# Substitutions in a minibinder against a biotin/lipoyl-binding protein

The target is a biotin/lipoyl-binding protein from the Klebsiella/Raoultella group, or possibly one domain of it. The site is a helical surface with hydrophobic side chains interspersed with charged ones.

Target sequence: MNNPDDDPSNCANRRSFLTGASLLFAGLSMSHAAEATSLMSNNTFDLGNIIPLLIPLDGHVNAIHVEDGDSVKKGASIADTESTELNRALIQVNTAITLAENNASFMLGEYMSCVRNLLEITAETNSQFEATTEKIRNMYKTAIKHGLRDQYEIYPRDLSCFRAEGESKRSKRILAAYTPEYEQLKFRLNALKDALQNELKVVQDMQGRMQLSAPVSGVVRLLTGVGSFVPKGGIVAYIEIHK

The binder has 67 residues, forming two helices joined by a loop.

Starting binder: DILLRLKIQLLEFAIDLYKAFLRAADASPDPKSKKMKKRRKRVKKAAKESIKILKKTIKEYEKELNS

A model of the two together, with the target as the first chain:
């Protein structure tokens, strides 16, 4: 069960959001790499007056924008084809981009919220211990000045001050470790987003090549109809050049 | 193959992020609110379960990549 209809980036009250994000990542595992099978036997006509329109991938003719025998100009749209493999890849890339932009960024925020909470408590603890330490040091200075160095009432506070300084140093050391980790996670996320955007462009460019247009002016001859399956390199139509 | 490798990298990132969150949550004091304390406990549990699922998914993708 997936929760696709919500505002996952802003649903602070939904306890199942992180479970839903995990299922979205697991959903990537249900995807299969497209099997590419291509067999080209005769893919070109070597007649100078005929230009074939070849399908770049296994697919089917989705739409035809001309009629057999029509005169067309260079650039005219002839046929749109679709590849199931490209459609699947597009969905997978967009899903991965959505996960990287929404779910990963949300978890980075949760991680940073924990680090900020630790930072705030460390700062408050340090301020309290610094104030206590200053009080105790002033009491020691006064006691030393008046010859009251070995008062039992001072010893317990001196031990508490010493422990507080140790806790402050430990907290600062722990916090210093989280800053490089956050920067590394953020950098990795941005690098992944960039790589996914580049893959999206590759898929979109190939999808554009499935839209067949006339490379020259001429008379179109249709070899296929809407709904026809054409294997990679197959001819959808050709242009007869006259003159 | 490029898309499959990117999927694996995204899942590996998610695992590292969930582990980082769990470490930060364990080092951070519990929230004062009972509501927020329960929320953090549930989020930690979900992160642990997610790591298990993601590791299994990565192994499946690696088999597919190497076949």
């Amino acid at each position: 069960m997936n929760n696709p209809d919500d505002d996952p980036s802003n649903c602070a009250n939904r306890r199942s959001f992180l479970t839903g994000a995990s299922l979205l990542f697991a959903g990537l595992s249900m995807s299969h790499a497209a099997e590419a099978t291509s067999l080209m036997s005769n893919n070109t006509f070597d007649l100078g007056n005929i230009i074939p329109l070849l399908i770049p991938l296994d697919g089917h003719v989705n739409a035809i924008h001309v009629e057999d025998g029509d005169s067309v100009k260079k650039g005219a749209s002839i046929a749109d084809t679709e590849s199931t493999e490209l459609n699947r890849a597009l969905i997978q890339v967009n899903t991965a981009i959505t996960l990287a932009e929404n779910n990963a960024s949300f978890m980075l925020g949760e991680y940073m919220s924990c680090v900020r909470n630790l930072l705030e408590i460390t700062a408050e603890t340090n301020s309290q211990f610094e104030a206590t330490t200053e009080k105790i040091r002033n009491m020691y200075k006064t006691a030393i000045k008046h010859g009251l160095r070995d008062q039992y009432e001072i010893y317990p506070r001196d031990l508490s001050c010493f422990r507080a300084e140790g806790e402050s140093k430990r907290s600062k050391r722990i916090l210093a470790a989280y800053t490089p980790e956050y920067e590394q996670l953020k950098f990795r996320l941005n690098a992944l987003k960039d790589a996914l955007q580049n893959e999206l462009k590759v898929v979109q460019d190939m999808q554009g090549r499935m839209q067949l247009s006339a490379p020259v002016s001429g008379v179109v001859r249709l070899l296929t109809g809407v709904g026809s399956f054409v294997p990679k390199g197959g001819i959808v139509a050709y242009i007869e050049i006259h003159k | 193959d490029i898309l499959l490798r990117l999927k694996i990298q995204l899942l590996e990132f998610a695992i590292d992020l969930y582990k980082a969150f769990l470490r930060a949550a364990d080092a951070s004091p519990d929230p004062k609110s009972k509501k927020m304390k329960k929320r953090r406990k549930r989020v930690k549990k979900a992160a642990k379960e997610s790591i298990k699922i993601l590791k299994k998914t990565i192994k499946e993708y690696e088999k597919e990549l190497n076949s």

Nobody measured binding here; all structures and outcomes come from computational prediction. Each variant is built on and compared with the incumbent, the best design so far. Substitutions always refer to the binder.

## The middle of helix 1 and its charged edge

L17I/E60R yields a binder predicted to grip the target far less firmly than the starting design. Binder L17 lies against target A104, M107 and L108, while E60, on helix 2, has no stable partner. The variant cannot be placed reliably. Isoleucine branches nearer the backbone and may fit poorly here, but the charge reversal could also contribute.

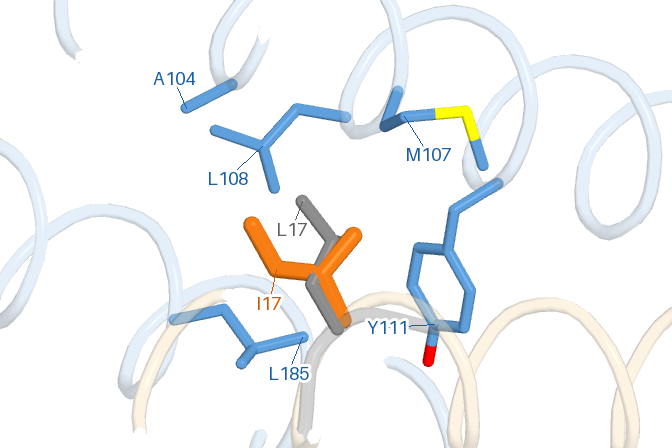
L17I, laid onto the earlier pose near target A104, M107 and L108, with the old side chain gray, the new one orange and target residues blue. Only one of the repeated predictions is pictured each time, with dashes for its possible hydrogen bonds; the description keeps to bonds found in a majority of the models.

For D16T, the computed verdict is beneficial, and it becomes the incumbent. Binder D16 forms a salt bridge with target R188, whereas threonine only grazes L185 and R188. The pose shifts, and binder K32 in the loop gains a salt bridge with target E124. That adjustment may account for the gain, since the local contacts do not.

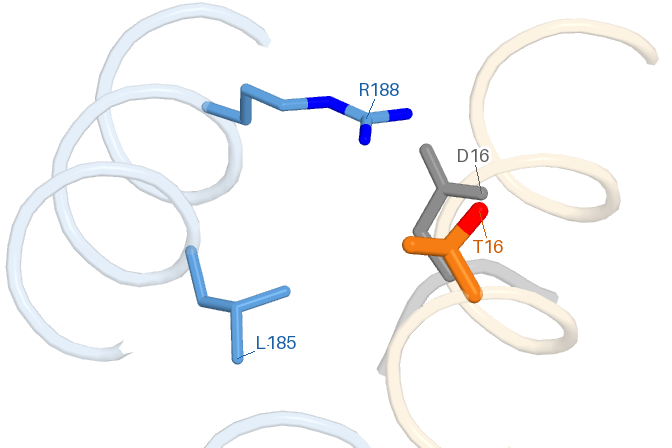
D16T beside target L185 and R188.

Here's my read on R23E/Y61L: probably a large loss in predicted affinity. Binder R23 pairs with target E181, and Y61 has no persistent contact in the incumbent. No dependable pose emerges. Placing glutamate opposite glutamate is the obvious suspect, although it is not tested alone.

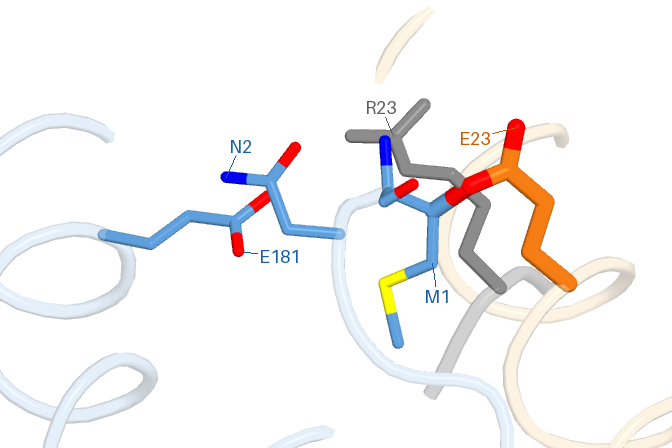
R23E with target E181, M1 and N2.

## The hydrophobic face and the loop

A24I gives a weaker modelled grip than the incumbent. Alanine touches target Y111, and isoleucine also reaches C114 and Y178. The pose shifts, adding contacts near the binder's N-terminus, but binder F13, L17 and F21 lose target L192, A104 and M107, respectively. The extra bulk seems to gain local contact at the expense of the central fit.

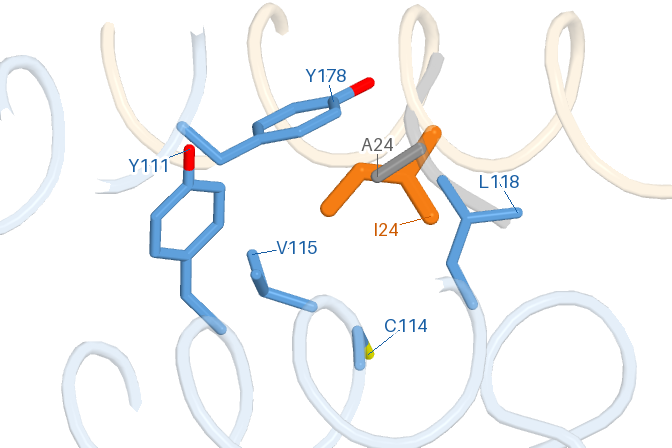
A24I among target Y111, C114 and Y178.

F13I/E49D comes out as strongly detrimental in the prediction. Binder F13 nestles among target L185, R188, L189 and L192, while E49 has no regular partner. The model finds no convincing placement for the variant. Isoleucine probably cannot cover the patch as a ring does, though aspartate may also weaken helix 2.

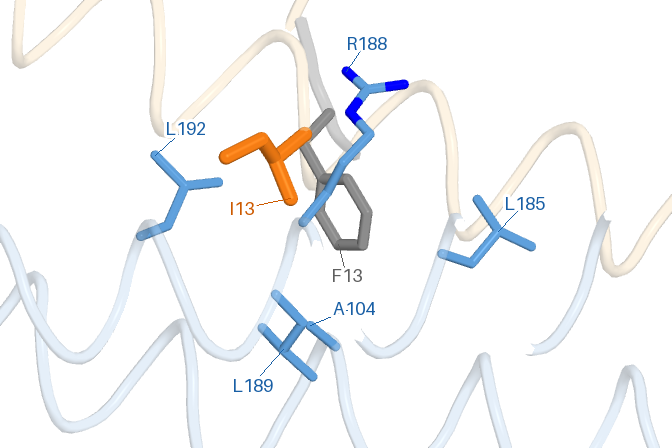
F13I, laid onto the earlier pose, with target L185, R188, L189 and L192.

With A20P, I'd expect a steep drop in affinity, going by the model. Binder A20 rests against target Y111, and the proline variant has no reliable pose. Proline lacks the backbone NH needed for a helical hydrogen bond, so it likely distorts helix 1 in the middle of its binding face.

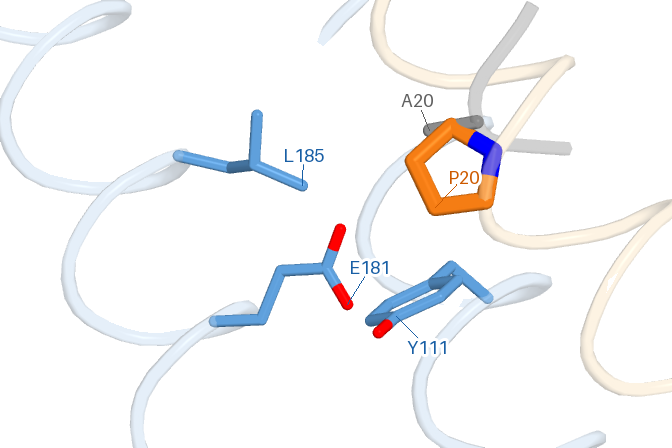
A20P near target Y111, E181 and L185.

A25E is predicted to hold the target much less firmly. The alanine only brushes target C114, and glutamate finds no lasting partner. As the pose shifts, binder S28 loses its contact and backbone hydrogen bond with C114, and binder K32 loses target E124. A longer, charged side chain here appears to disturb how the neighboring loop sits.

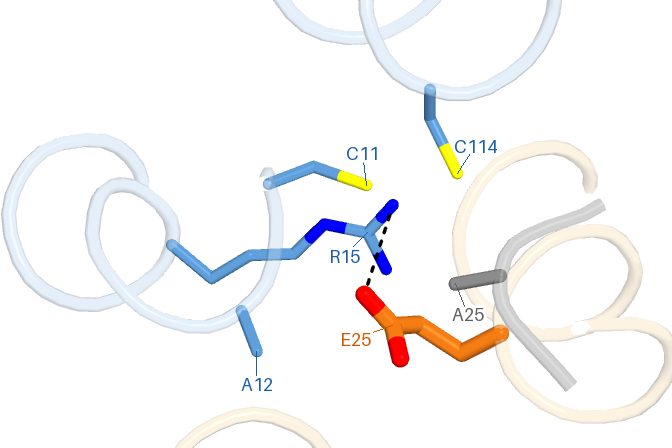
A25E with target C11, A12, R15 and C114.

The computed verdict on L10I/S28V is heavily detrimental. Binder L10 contacts target A96, L99 and A100, and binder S28 hydrogen-bonds to the backbone of target C114. The variant has no trustworthy pose. Valine has no hydroxyl to offer, and isoleucine reshapes a hydrophobic contact, so either could be responsible.

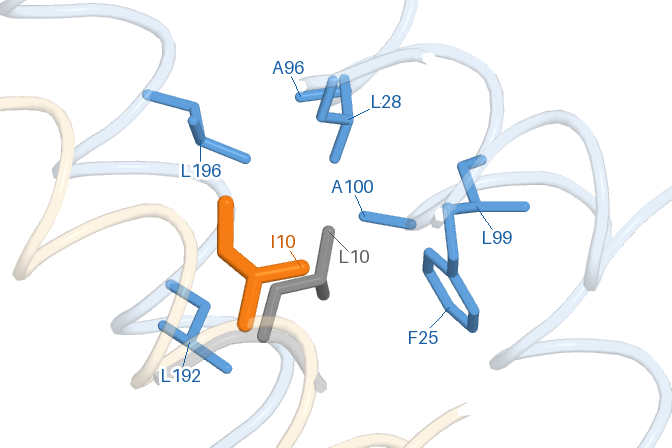
L10I, laid onto the earlier pose, near target A96, L99 and A100.

My read on L17A/E49I is a large predicted loss of affinity. Binder L17 reaches target A104, M107, L108 and L185, but alanine keeps only M107. Position 49 stays off the interface. Contacts also rearrange around the loop and helix 2, with binder S28 and R40 losing their packing against target C114. Together with L17I, this suggests that both the size and shape of leucine matter, though neither substitution is isolated.

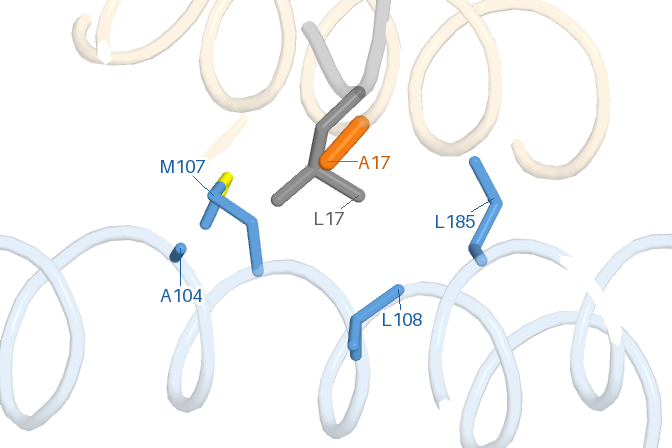
L17A facing target A104, M107, L108 and L185.

## The N-terminal end of helix 1

L3V yields a far looser predicted grip than the incumbent. Binder L3 lies against target Q92 and V93, whereas valine meets M30 and E199. Nearby, binder L6 loses target L196, and binder L10 trades target A96 for L192. Binder R39 also ends up near the like-charged target R14. The shorter, branched side chain apparently seats this end of the helix differently.

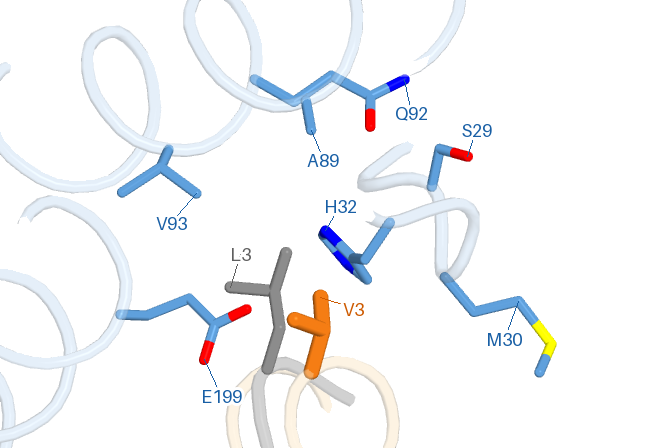
L3V with target M30, Q92, V93 and E199.

L3H/A47W is judged severely detrimental by the model. Binder L3 again gives up its place against target Q92 and V93, while A47, on helix 2, has no consistent target contact to lose. No credible pose results. Polar histidine may be a poor replacement for leucine, and tryptophan may crowd the binder's own fold.

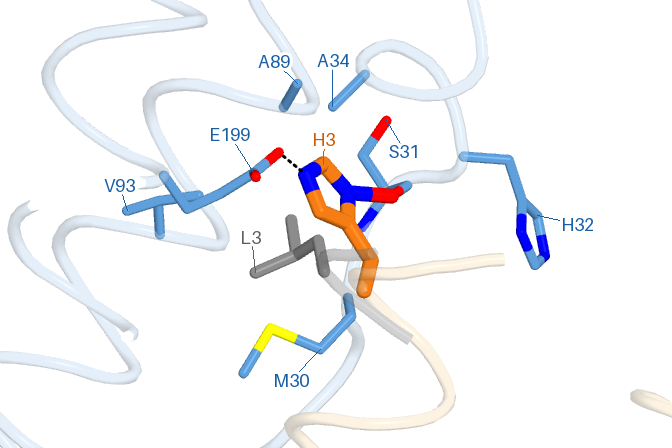
L3H near target M30, A89, V93 and E199.

For L6Y/A20F, my reading of the prediction is a major affinity loss. Binder L6 sits against target A195 and L196, and binder A20 against target Y111. The variant cannot be positioned with confidence. Both substitutions add a ring where the helix already meets the target, so crowding is plausible, particularly in a space sized for alanine.

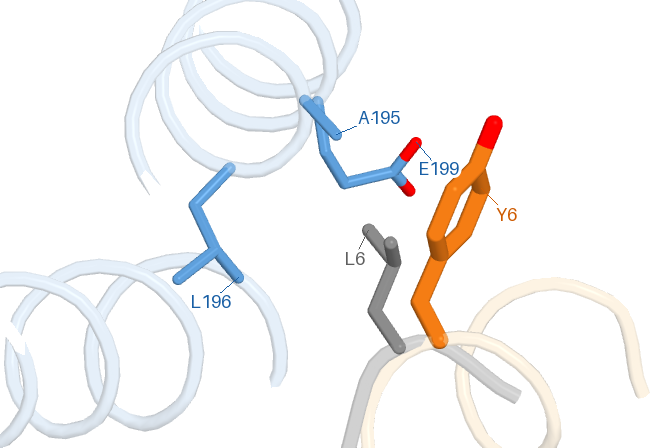
L6Y, laid onto the earlier pose, beside target A195, L196 and E199.

## The flanks of the central patch

T16D/Y61R gives a binder predicted to grip about as firmly as the incumbent, which stays. Aspartate restores the salt bridge to target R188 in place of threonine's glancing contact. Position 61 goes from no steady contact to skimming target A26. The bridge brings no evident net benefit, although the two substitutions could offset each other.

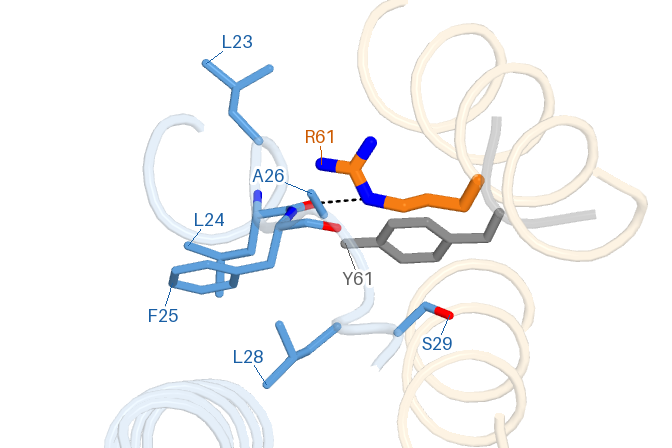
Y61R near target F25, A26 and L28.

The modelled verdict on Y18K/R23I is sharply detrimental. Binder Y18 hydrogen-bonds to target N103 and leans on M107, and binder R23 pairs with target E181. The variant adopts a different pose, in which K18 forms a salt bridge with target E110 and I23 has no stable partner. The new ion pair does not seem to repay what is lost, and both variants that remove R23 fare badly.

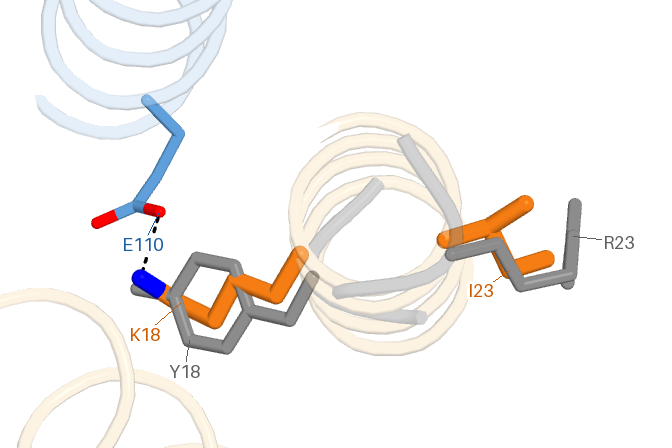
Y18K/R23I with target E110, the old binder laid onto the new pose.

Here's my read on A14F/T16D: probably a gain in predicted affinity, making it the new incumbent. Binder A14 has no steady contact, but phenylalanine reaches target L99, N103 and A104. D16 again lies along target R188 and forms its salt bridge. Since restoring aspartate brought no gain alongside Y61R, the likelier source is the ring, which appears to fill unused space beside the existing hydrophobic contacts.

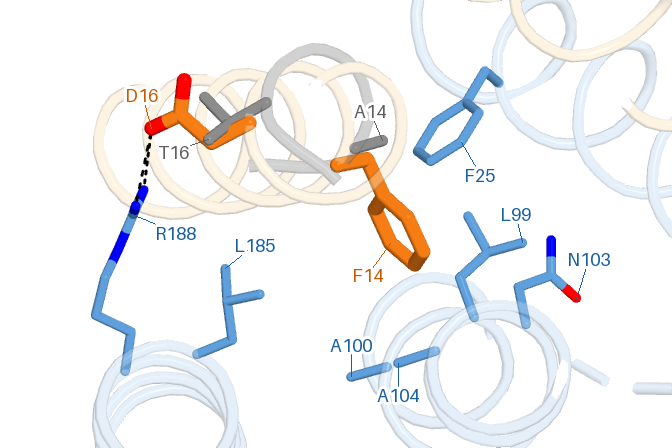
A14F/T16D with target L99, N103, A104, L185 and R188.

## The patch around target Y111 and C114

A24I/T57M leaves the computed grip about level with the incumbent, and is not carried forward. Isoleucine extends the contact from target Y111 to C114, V115, L118 and Y178, while methionine turns a light touch on target F25 into packing. Binder P29 gains a backbone hydrogen bond with target N117, but binder F21 loses target Y111. As with A24I alone, added contact comes with a loss nearby. Either F14 or M57 might explain the milder result.

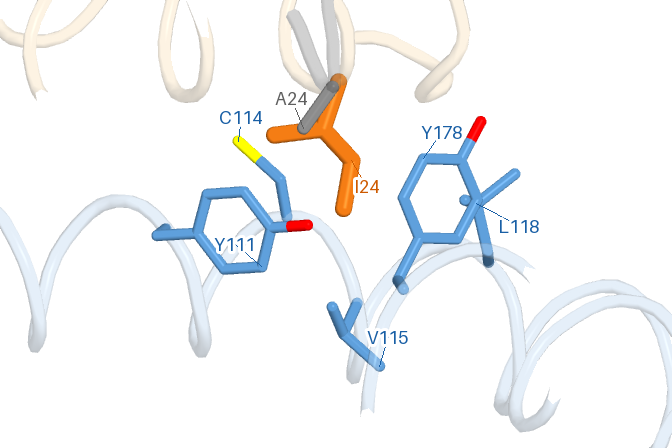
A24I among target Y111, C114, V115, L118 and Y178.

L6Y/F21Y is predicted to be detrimental. Tyrosine at position 6 keeps target A195 but loses L196. At position 21, it keeps target M107, E110 and C114 but loses Y111, while binder A24 picks up target Y178. Both tyrosines seem to fit less closely than the residues they replace, and their effects cannot be separated.

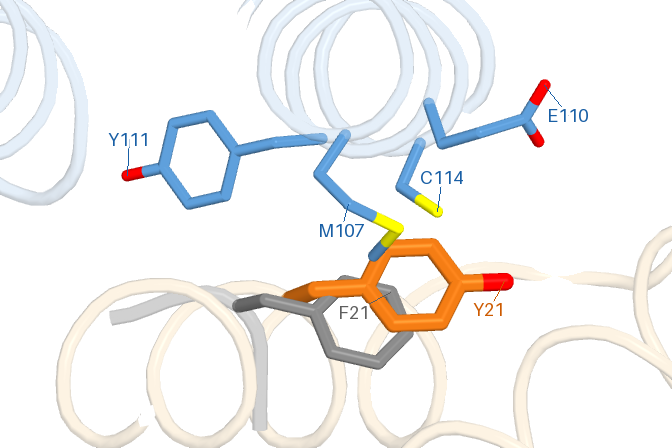
F21Y with target M107, E110, Y111 and C114.

## What this target wants

The best design overall is the A14F/T16D variant, which is predicted to bind far better than the start, with a confidently modelled interface.

Final binder: DILLRLKIQLLEFFIDLYKAFLRAADASPDPKSKKMKKRRKRVKKAAKESIKILKKTIKEYEKELNS

Because T16D reverses D16T, the only net change is A14F. That comparison isolates the phenylalanine as the source of the overall predicted gain.

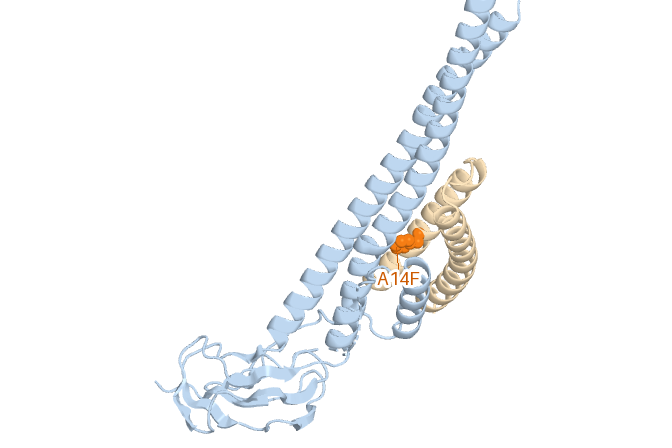
The final complex, with the target pale blue, the binder pale orange and the side chain that differs from the start as orange spheres.

The predictions favor a continuous hydrophobic face on binder helix 1. They support leucine at positions 3, 6, 10 and 17 and phenylalanine at 13, 14 and 21. Evidence is most direct for L3, against target V93, and F14, against target L99, N103 and A104. The others were changed only in pairs. Alanine is favored at binder positions 20, 24 and 25, where the helix approaches target Y111 and C114.

Around that face, the predictions favor keeping binder Y18 against target M107, binder R23 paired with target E181, and binder S28 hydrogen-bonded to the backbone of target C114, again on evidence from paired substitutions. Binder position 16 accepts aspartate or threonine, so its salt bridge looks optional. Helix 2 adds R39 opposite target E110 and hydrophobic support from V43 and L54, all left untested.

The modelled results argue against proline within helix 1, glutamate at binder position 23 or 25, and shortening or rebranching the interface leucines. Added bulk is favored where there appears to be room, as at position 14, and brings no predicted gain where it displaces neighboring contacts.